Side-chain replacements in a minibinder against a Nostoc pentapeptide repeat protein

The target is a pentapeptide repeat protein from the cyanobacterium Nostoc, or possibly one domain of it. The site consists mostly of loops, where glycines and exposed backbone lie among charged side chains.

Target sequence: MDIEEFFSRLDAGENDFSGVDLSGAVLSEVDLSGINLSGADLSGAILCKTKLGGADLRDANLSGADLRGADLRVTRMEGVNLENANLLEVNWHGAEKYGAYFYNTVMPDGELLTEPNTYG

Starting binder, a helical design of 70 residues: MKYSREERDKIFEKMQKYFVAVDNGEDTEELRKELEQILEELVEPDDLDKFKDYVLNGDDKNFDFDEIMQ

Here is the predicted structure of the unmutated complex.
Amino acid sequence: MDIEEFFSRLDAGENDFSGVDLSGAVLSEVDLSGINLSGADLSGAILCKTKLGGADLRDANLSGADLRGADLRVTRMEGVNLENANLLEVNWHGAEKYGAYFYNTVMPDGELLTEPNTYG
Amino acid sequence: MKYSREERDKIFEKMQKYFVAVDNGEDTEELRKELEQILEELVEPDDLDKFKDYVLNGDDKNFDFDEIMQ
């Protein structure tokens, strides 16, 4: 999906972006609270300080994404791919993470997980 | 498993609706009642205070949804 199209639809009040291709998109500091991005391709996206509280990210691909300082409170992340993602200073209190995949992932506290890990 | 997938989904959906409404500054009275009702119906007594402390009272120090639901 073209990033300009995405913002146009978002500004129009659309919430369902399940399965969209936003790979490499620059979404830093955007308010995406409560958005449905389940199954979306966000690989390599720049999501620094993005507001994603209450979002649905189940089965989304966030591999290689930069999520530093993002707000992920009360998100659904079941089955999300976070391989090579940077989660430094992410707030994910209350998030559902069952089945989330971590490999070469920088965790919110700065720990680098260097072995494959599936949460749960 | 303490809770079925269906039970976990129902609880979390109500939590998300309540959270988004609070974050948007919307009227939350009905959503709060619905969340309290589902928690009392589905959550075991030993876990109920953890949910109430997190969701209704804003105390998030030790809340871990995945850990509680396992």

All structures and changes in binding described here are computed predictions, not measurements. Each mutant is made from the best design so far, called the incumbent, and is compared with it.

1. D60P replaces a binder loop aspartate that only grazes target H93. The result is a large predicted gain, and the mutant becomes the incumbent. P60 rests against target R73, V74 and H93, although a few contacts elsewhere are lost. The proline ring probably supplies a nonpolar surface for this patch while restricting the motion of the loop.

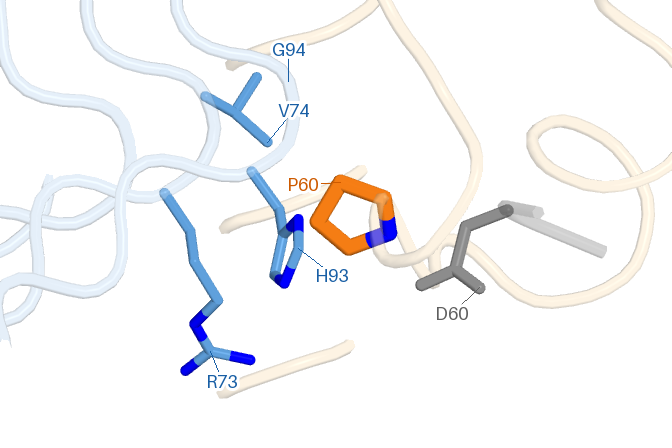
D60P near target R73, V74, H93 and G94, with the old binder laid onto the new pose; the old side chain is gray, the new one orange and target residues blue. In every panel, a dashed line is a polar contact in that particular model; the description keeps to bonds found in a majority of the models.

2. Q16S/D66W alters two binder helices. Q16, in helix 1, hydrogen-bonds to the backbone of target G54, A55 and V74 and touches R76; D66, in helix 4, bonds to the backbone of target K97 and touches E96 and Y119. This mutant is far inferior by the score and cannot be placed reliably on the target. Serine may be too short and tryptophan too bulky to keep those bonds, but their effects cannot be separated.

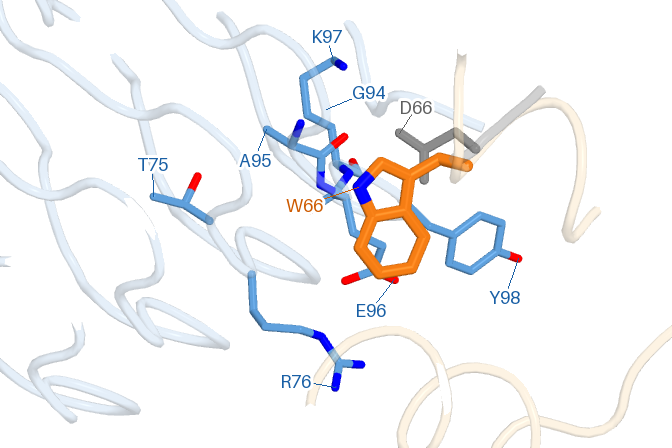
D66W, laid onto the earlier design's pose, near target E96, K97 and Y98.

3. R5K/D9G changes two charged residues in binder helix 1, where R5 forms a salt bridge with target E78 and D9 with target R76. The pair is predicted to weaken binding greatly, and no dependable binding geometry emerges. Lysine keeps its charge, whereas glycine removes one and tends to destabilize helices, making D9G the likelier, though unproven, cause.

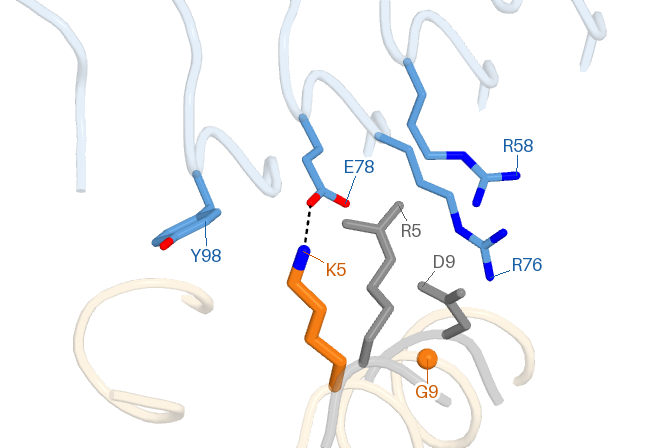
R5K/D9G with target R58, R76 and E78.

4. P60S exchanges the binder proline lying against target R73, V74 and H93 for a small polar residue. A much weaker binder is expected. Serine retains only the contact with target H93, which supports the idea that covering R73 and V74 is part of proline's value.

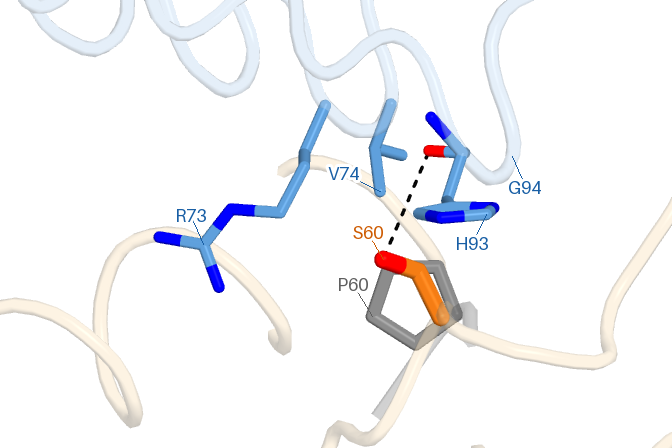
P60S beside target R73, V74 and H93.

5. Q16D/F19M changes neighboring turns of binder helix 1. Q16 bonds to the backbone of target G54, A55 and V74, while F19 covers target G53, G54, R73 and V74. The predicted loss is large, and the binder's placement becomes uncertain. Aspartate cannot donate hydrogen bonds as glutamine does, and methionine lacks a flat ring; either could be responsible.

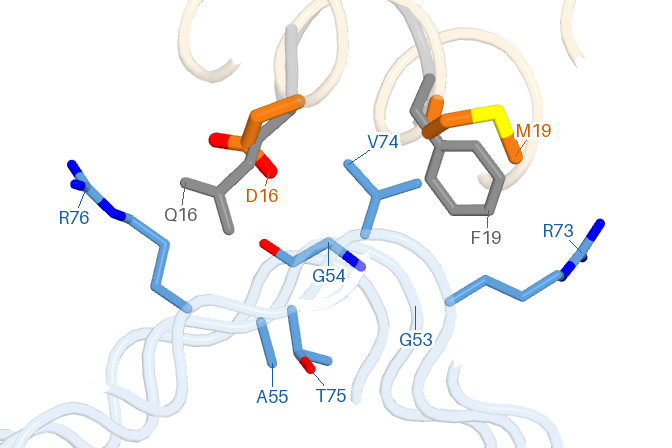
Q16D/F19M with target G53, G54, A55, R73 and V74.

6. F12D puts an aspartate in binder helix 1, where phenylalanine lies across target V74, T75, R76 and E96. Binding is predicted to weaken sharply, with no trustworthy model of the complex. The replacement probably strips away a broad packing surface and brings a negative charge close to target E96.

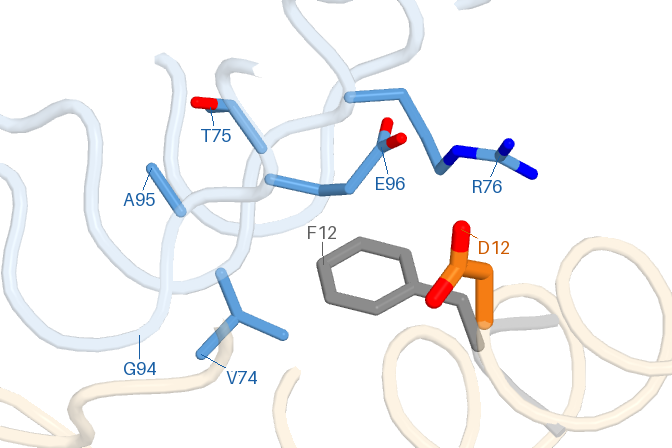
F12D, laid onto the earlier design's pose, among target V74, T75, R76 and E96.

7. D23Q neutralizes a binder helix 1 aspartate that forms a salt bridge with target R73 and also lies near target D71. The mutant is superior by the score and becomes the incumbent. Q23 hydrogen-bonds to target R73, and binder M15 regains contact with target V74, while binder Q16 loses its bond to that valine. An amide plausibly keeps hold of the arginine without being repelled by the acid next to it.

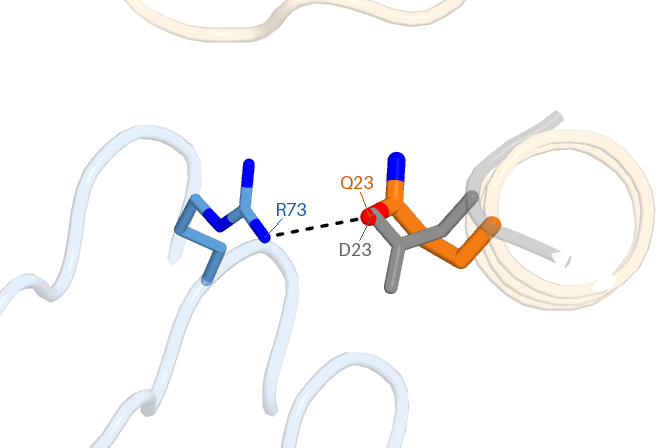
D23Q beside target R73.

8. D66Y replaces the binder aspartate that now holds target K97 through both a salt bridge and a backbone hydrogen bond, while touching E96 and Y119. A large predicted loss follows. Tyrosine lies against target Y98, Y119 and G120 instead, and the bridge from binder R5 to target E78 disappears. The new packing apparently cannot repay the lost polar interactions.

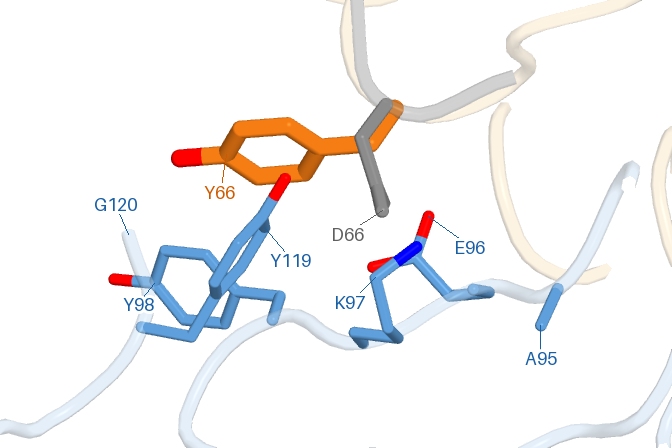
D66Y with target E96, K97, Y98, Y119 and G120.

9. Y54F/F63V changes two binder aromatics: Y54, in helix 3, touches target V74, and F63, in a loop, touches target G94. This mutant is expected to be a stronger binder, and both replacements pass into the incumbent. F54 still meets target V74, V63 makes a backbone-to-backbone hydrogen bond with target G94, and binder D66 gains contacts with target K97 and Y98. A smaller side chain may let the loop settle closer, but neither replacement is tested alone.

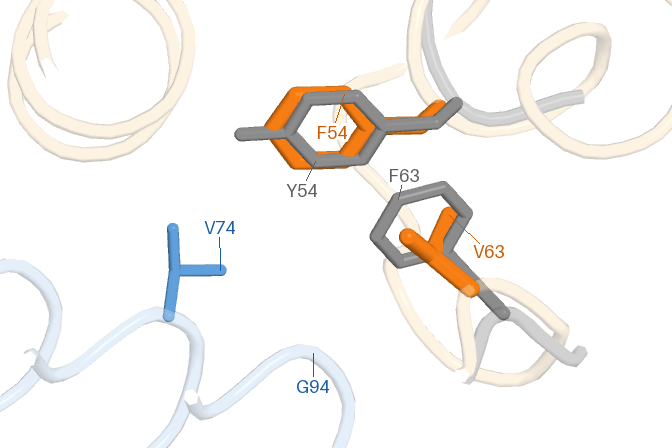
Y54F/F63V near target V74 and G94.

10. F12H/Q16R replaces binder F12, which spans target V74, T75, R76, A95 and E96, and binder Q16, which bonds to the backbone of target G54 and A55. Predicted binding is essentially unchanged, so the incumbent stays. H12 keeps most of the ring's contacts and bonds to the backbone of target G94; R16 keeps the bond to target G54 and touches V74 and R76. A flat ring and a long hydrogen-bond donor seem to preserve both roles, though a gain at one position could mask a loss at the other.

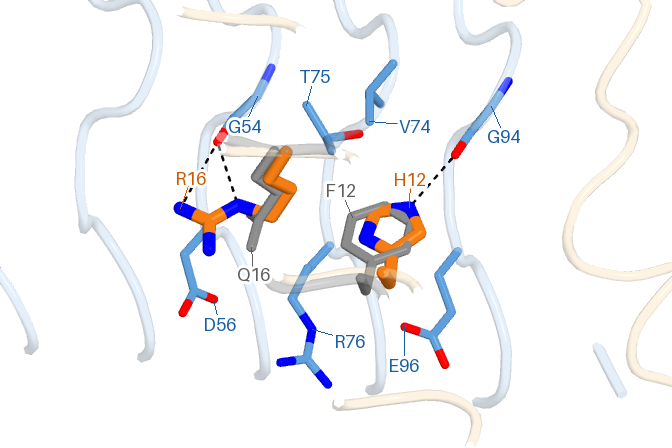
F12H/Q16R with target G54, V74, R76, G94 and E96.

11. P60I places a branched nonpolar residue where the binder proline meets target R73, V74 and H93. It is predicted to weaken binding. Isoleucine keeps those contacts and adds target G94, but binder F54 loses touch with target V74. The loss is milder than with serine, suggesting that nonpolar contact helps here and that proline's compact, rigid ring adds something more.

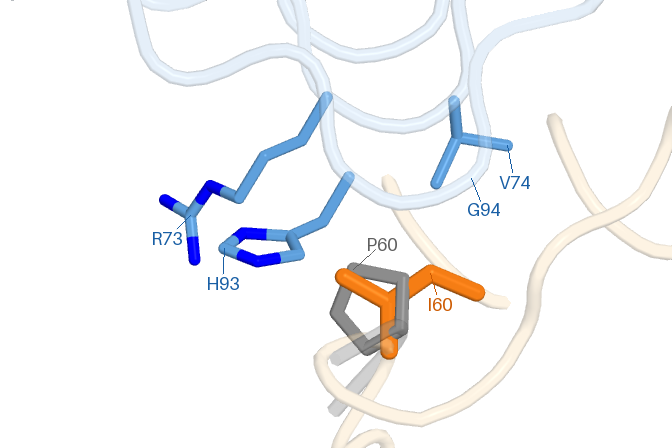
P60I beside target R73, V74, H93 and G94.

12. F12L swaps the binder ring spanning target V74, T75, R76, A95 and E96 for an aliphatic side chain. The mutant is inferior by the score. Leucine reaches only target R76 and E96, so hydrophobicity alone appears to be no substitute for the breadth of a ring.

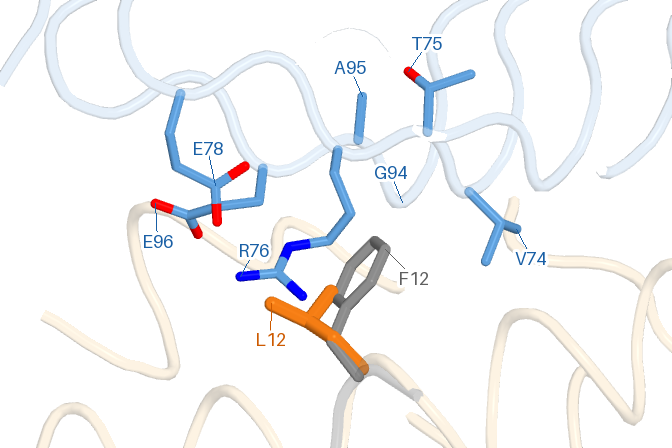
F12L among target V74, T75, R76, A95 and E96.

13. F19M/V20S alters adjacent binder residues: F19 lies on target G53, R73 and V74, and V20 just brushes target G34, G53 and G54. Much weaker binding is expected, and the prediction settles on no convincing arrangement. Both mutants containing F19M fare badly, which casts suspicion on the missing ring, although each carries a second replacement.

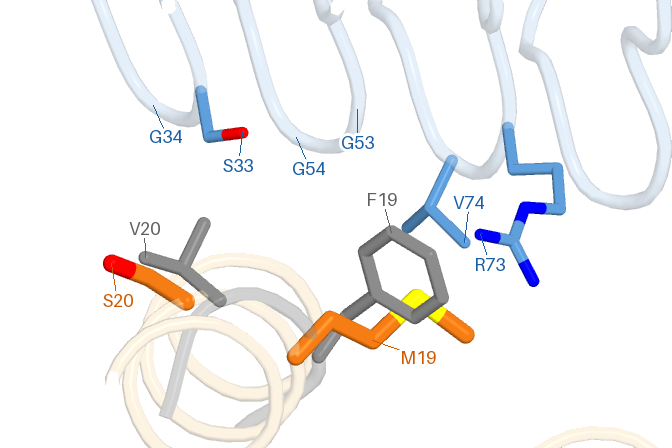
F19M/V20S, laid onto the earlier design's pose, near target G34, G53, G54, R73 and V74.

14. D9Y replaces the binder aspartate paired with target R76. The mutant is far inferior by the score, and its position on the target is unresolved. Tyrosine cannot form the salt bridge, and the earlier mutant containing D9G also fits a need for negative charge here.

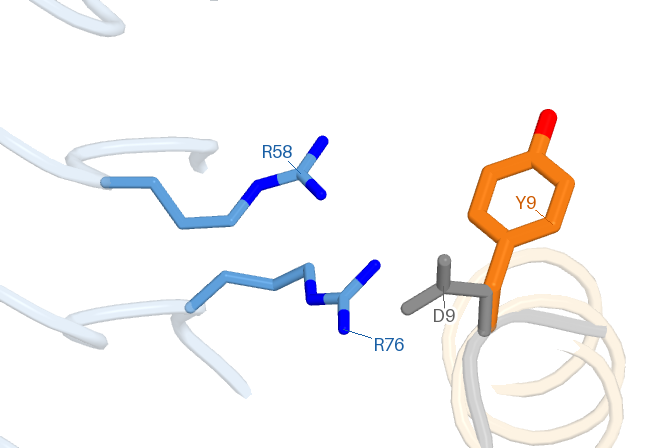
D9Y, laid onto the earlier design's pose, near target R58 and R76.

15. M15H changes a binder helix 1 methionine that touches target V74. The predicted loss is large, with no reliable complex to inspect. A rigid, polar histidine may fit poorly where a flexible, nonpolar chain meets the valine.

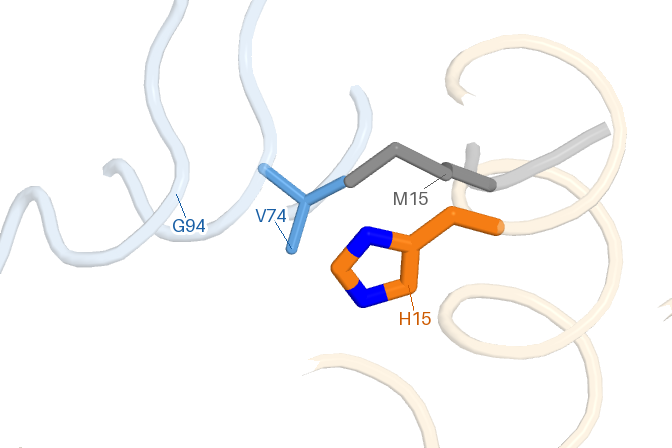
M15H near target V74 and G94.

16. M15Y/F65Y introduces tyrosines at binder M15, which touches target V74, and at binder F65 in helix 4, which leans on target E96. Together they are predicted to weaken binding greatly. Both contacts survive and Y65 also reaches target G94, but binder F12, Q16 and F54 lose contact with target A95, R76 and V74, respectively. The extra bulk may disturb these neighbors, though other contacts form and the cause remains unclear.

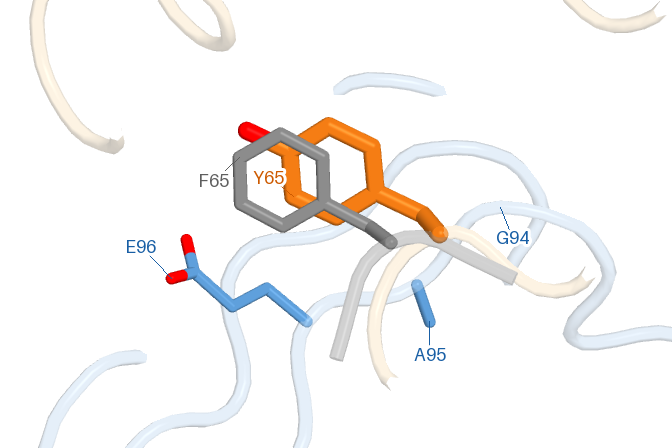
F65Y with target G94, A95 and E96.

17. F19L puts leucine in place of the binder ring covering target G53, R73 and V74. This is expected to be a far weaker binder. Leucine touches the same residues, yet binder Q23 loses its hydrogen bond to target R73, and binder D66 loses some contact with target K97 and Y98. A flat ring probably fits over glycine and arginine better, in keeping with the F19M mutants.

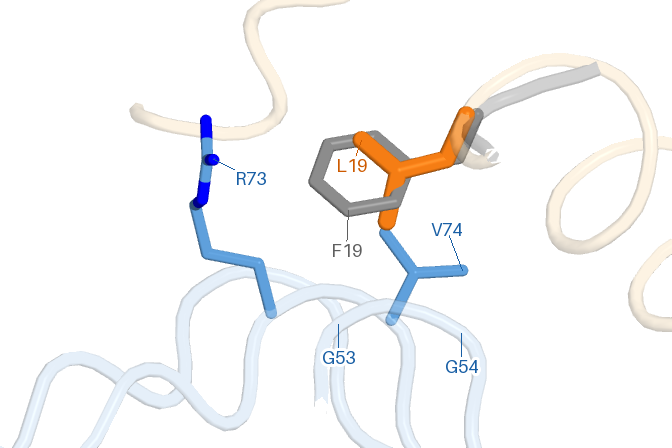
F19L beside target G53, G54, R73 and V74.

18. F65H replaces the binder phenylalanine resting on target E96 with a smaller, polar ring. By the score, the mutant is greatly inferior. Histidine still touches target E96, binder R8 gains a salt bridge to that residue, and binder Q16 loses its bond to target A55. These shifts hardly explain so large a loss; the phenylalanine may also support the binder's own fold.

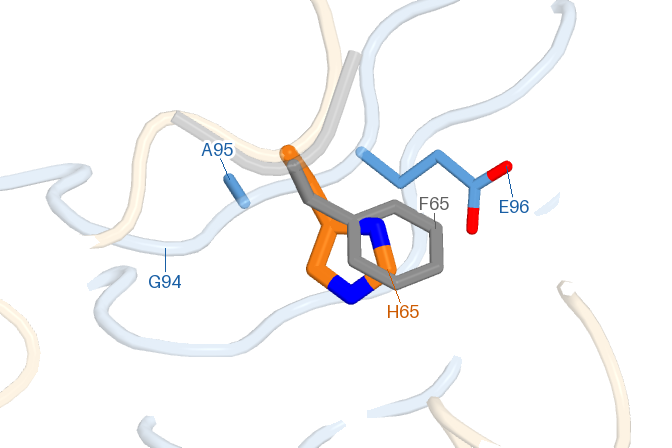
F65H with target G94, A95 and E96.

19. F12Q puts an amide where the binder ring spans target V74, T75, R76, A95 and E96. The outcome is a predicted loss. Glutamine hydrogen-bonds to the backbone of target T75 and G94 and touches R76, but these bonds apparently do not make up for the ring's wider packing.

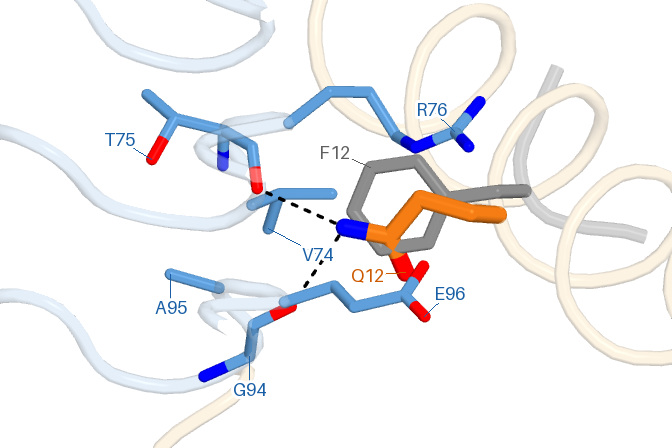
F12Q among target V74, T75, R76, G94 and E96.

The best design overall is mutant 9, which carries D23Q/Y54F/D60P/F63V. It is predicted to bind much more strongly than the start, and its interface is modelled with confidence.

Final sequence: MKYSREERDKIFEKMQKYFVAVQNGEDTEELRKELEQILEELVEPDDLDKFKDFVLNGDPKNVDFDEIMQ

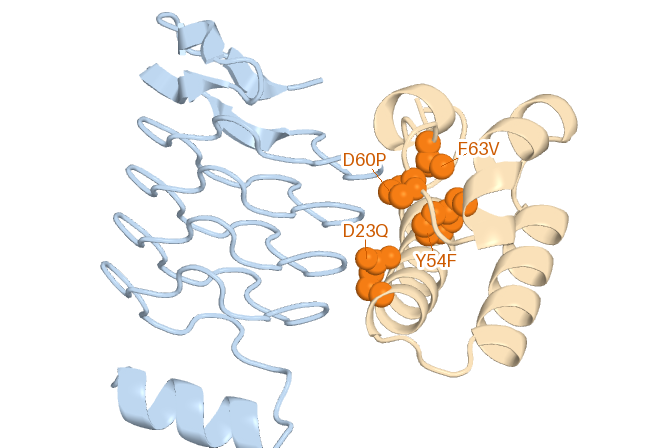
The whole final complex, with the target pale blue, the binder pale orange and the side chains that differ from the start as orange spheres.

Against this target, the predictions favor a binder that surrounds target V74 and its neighboring loops with well-fitted, mostly nonpolar side chains. On the binder, that means flat rings at positions 12 and 19, methionine at 15 and proline at 60, with phenylalanine at 65 against target E96. Binder F54 and V63 are favored as a pair.

Around this center, the predictions favor polar groups matched to their surroundings. Binder D9 and D66 pair with target R76 and K97, and a long hydrogen-bond donor at binder position 16 reaches the backbone around target G54. At binder position 23, where target R73 has an acidic neighbor, neutral glutamine is preferred to aspartate.

The binder changes to avoid are removing the acids at 9 and 66, giving up the rings at 12 and 19, placing a small polar residue at 60, and putting histidine at 15 or 65 or tyrosine at both. Touching the same target residues is not enough to preserve predicted binding; the shape and polarity of the side chain appear to matter as well.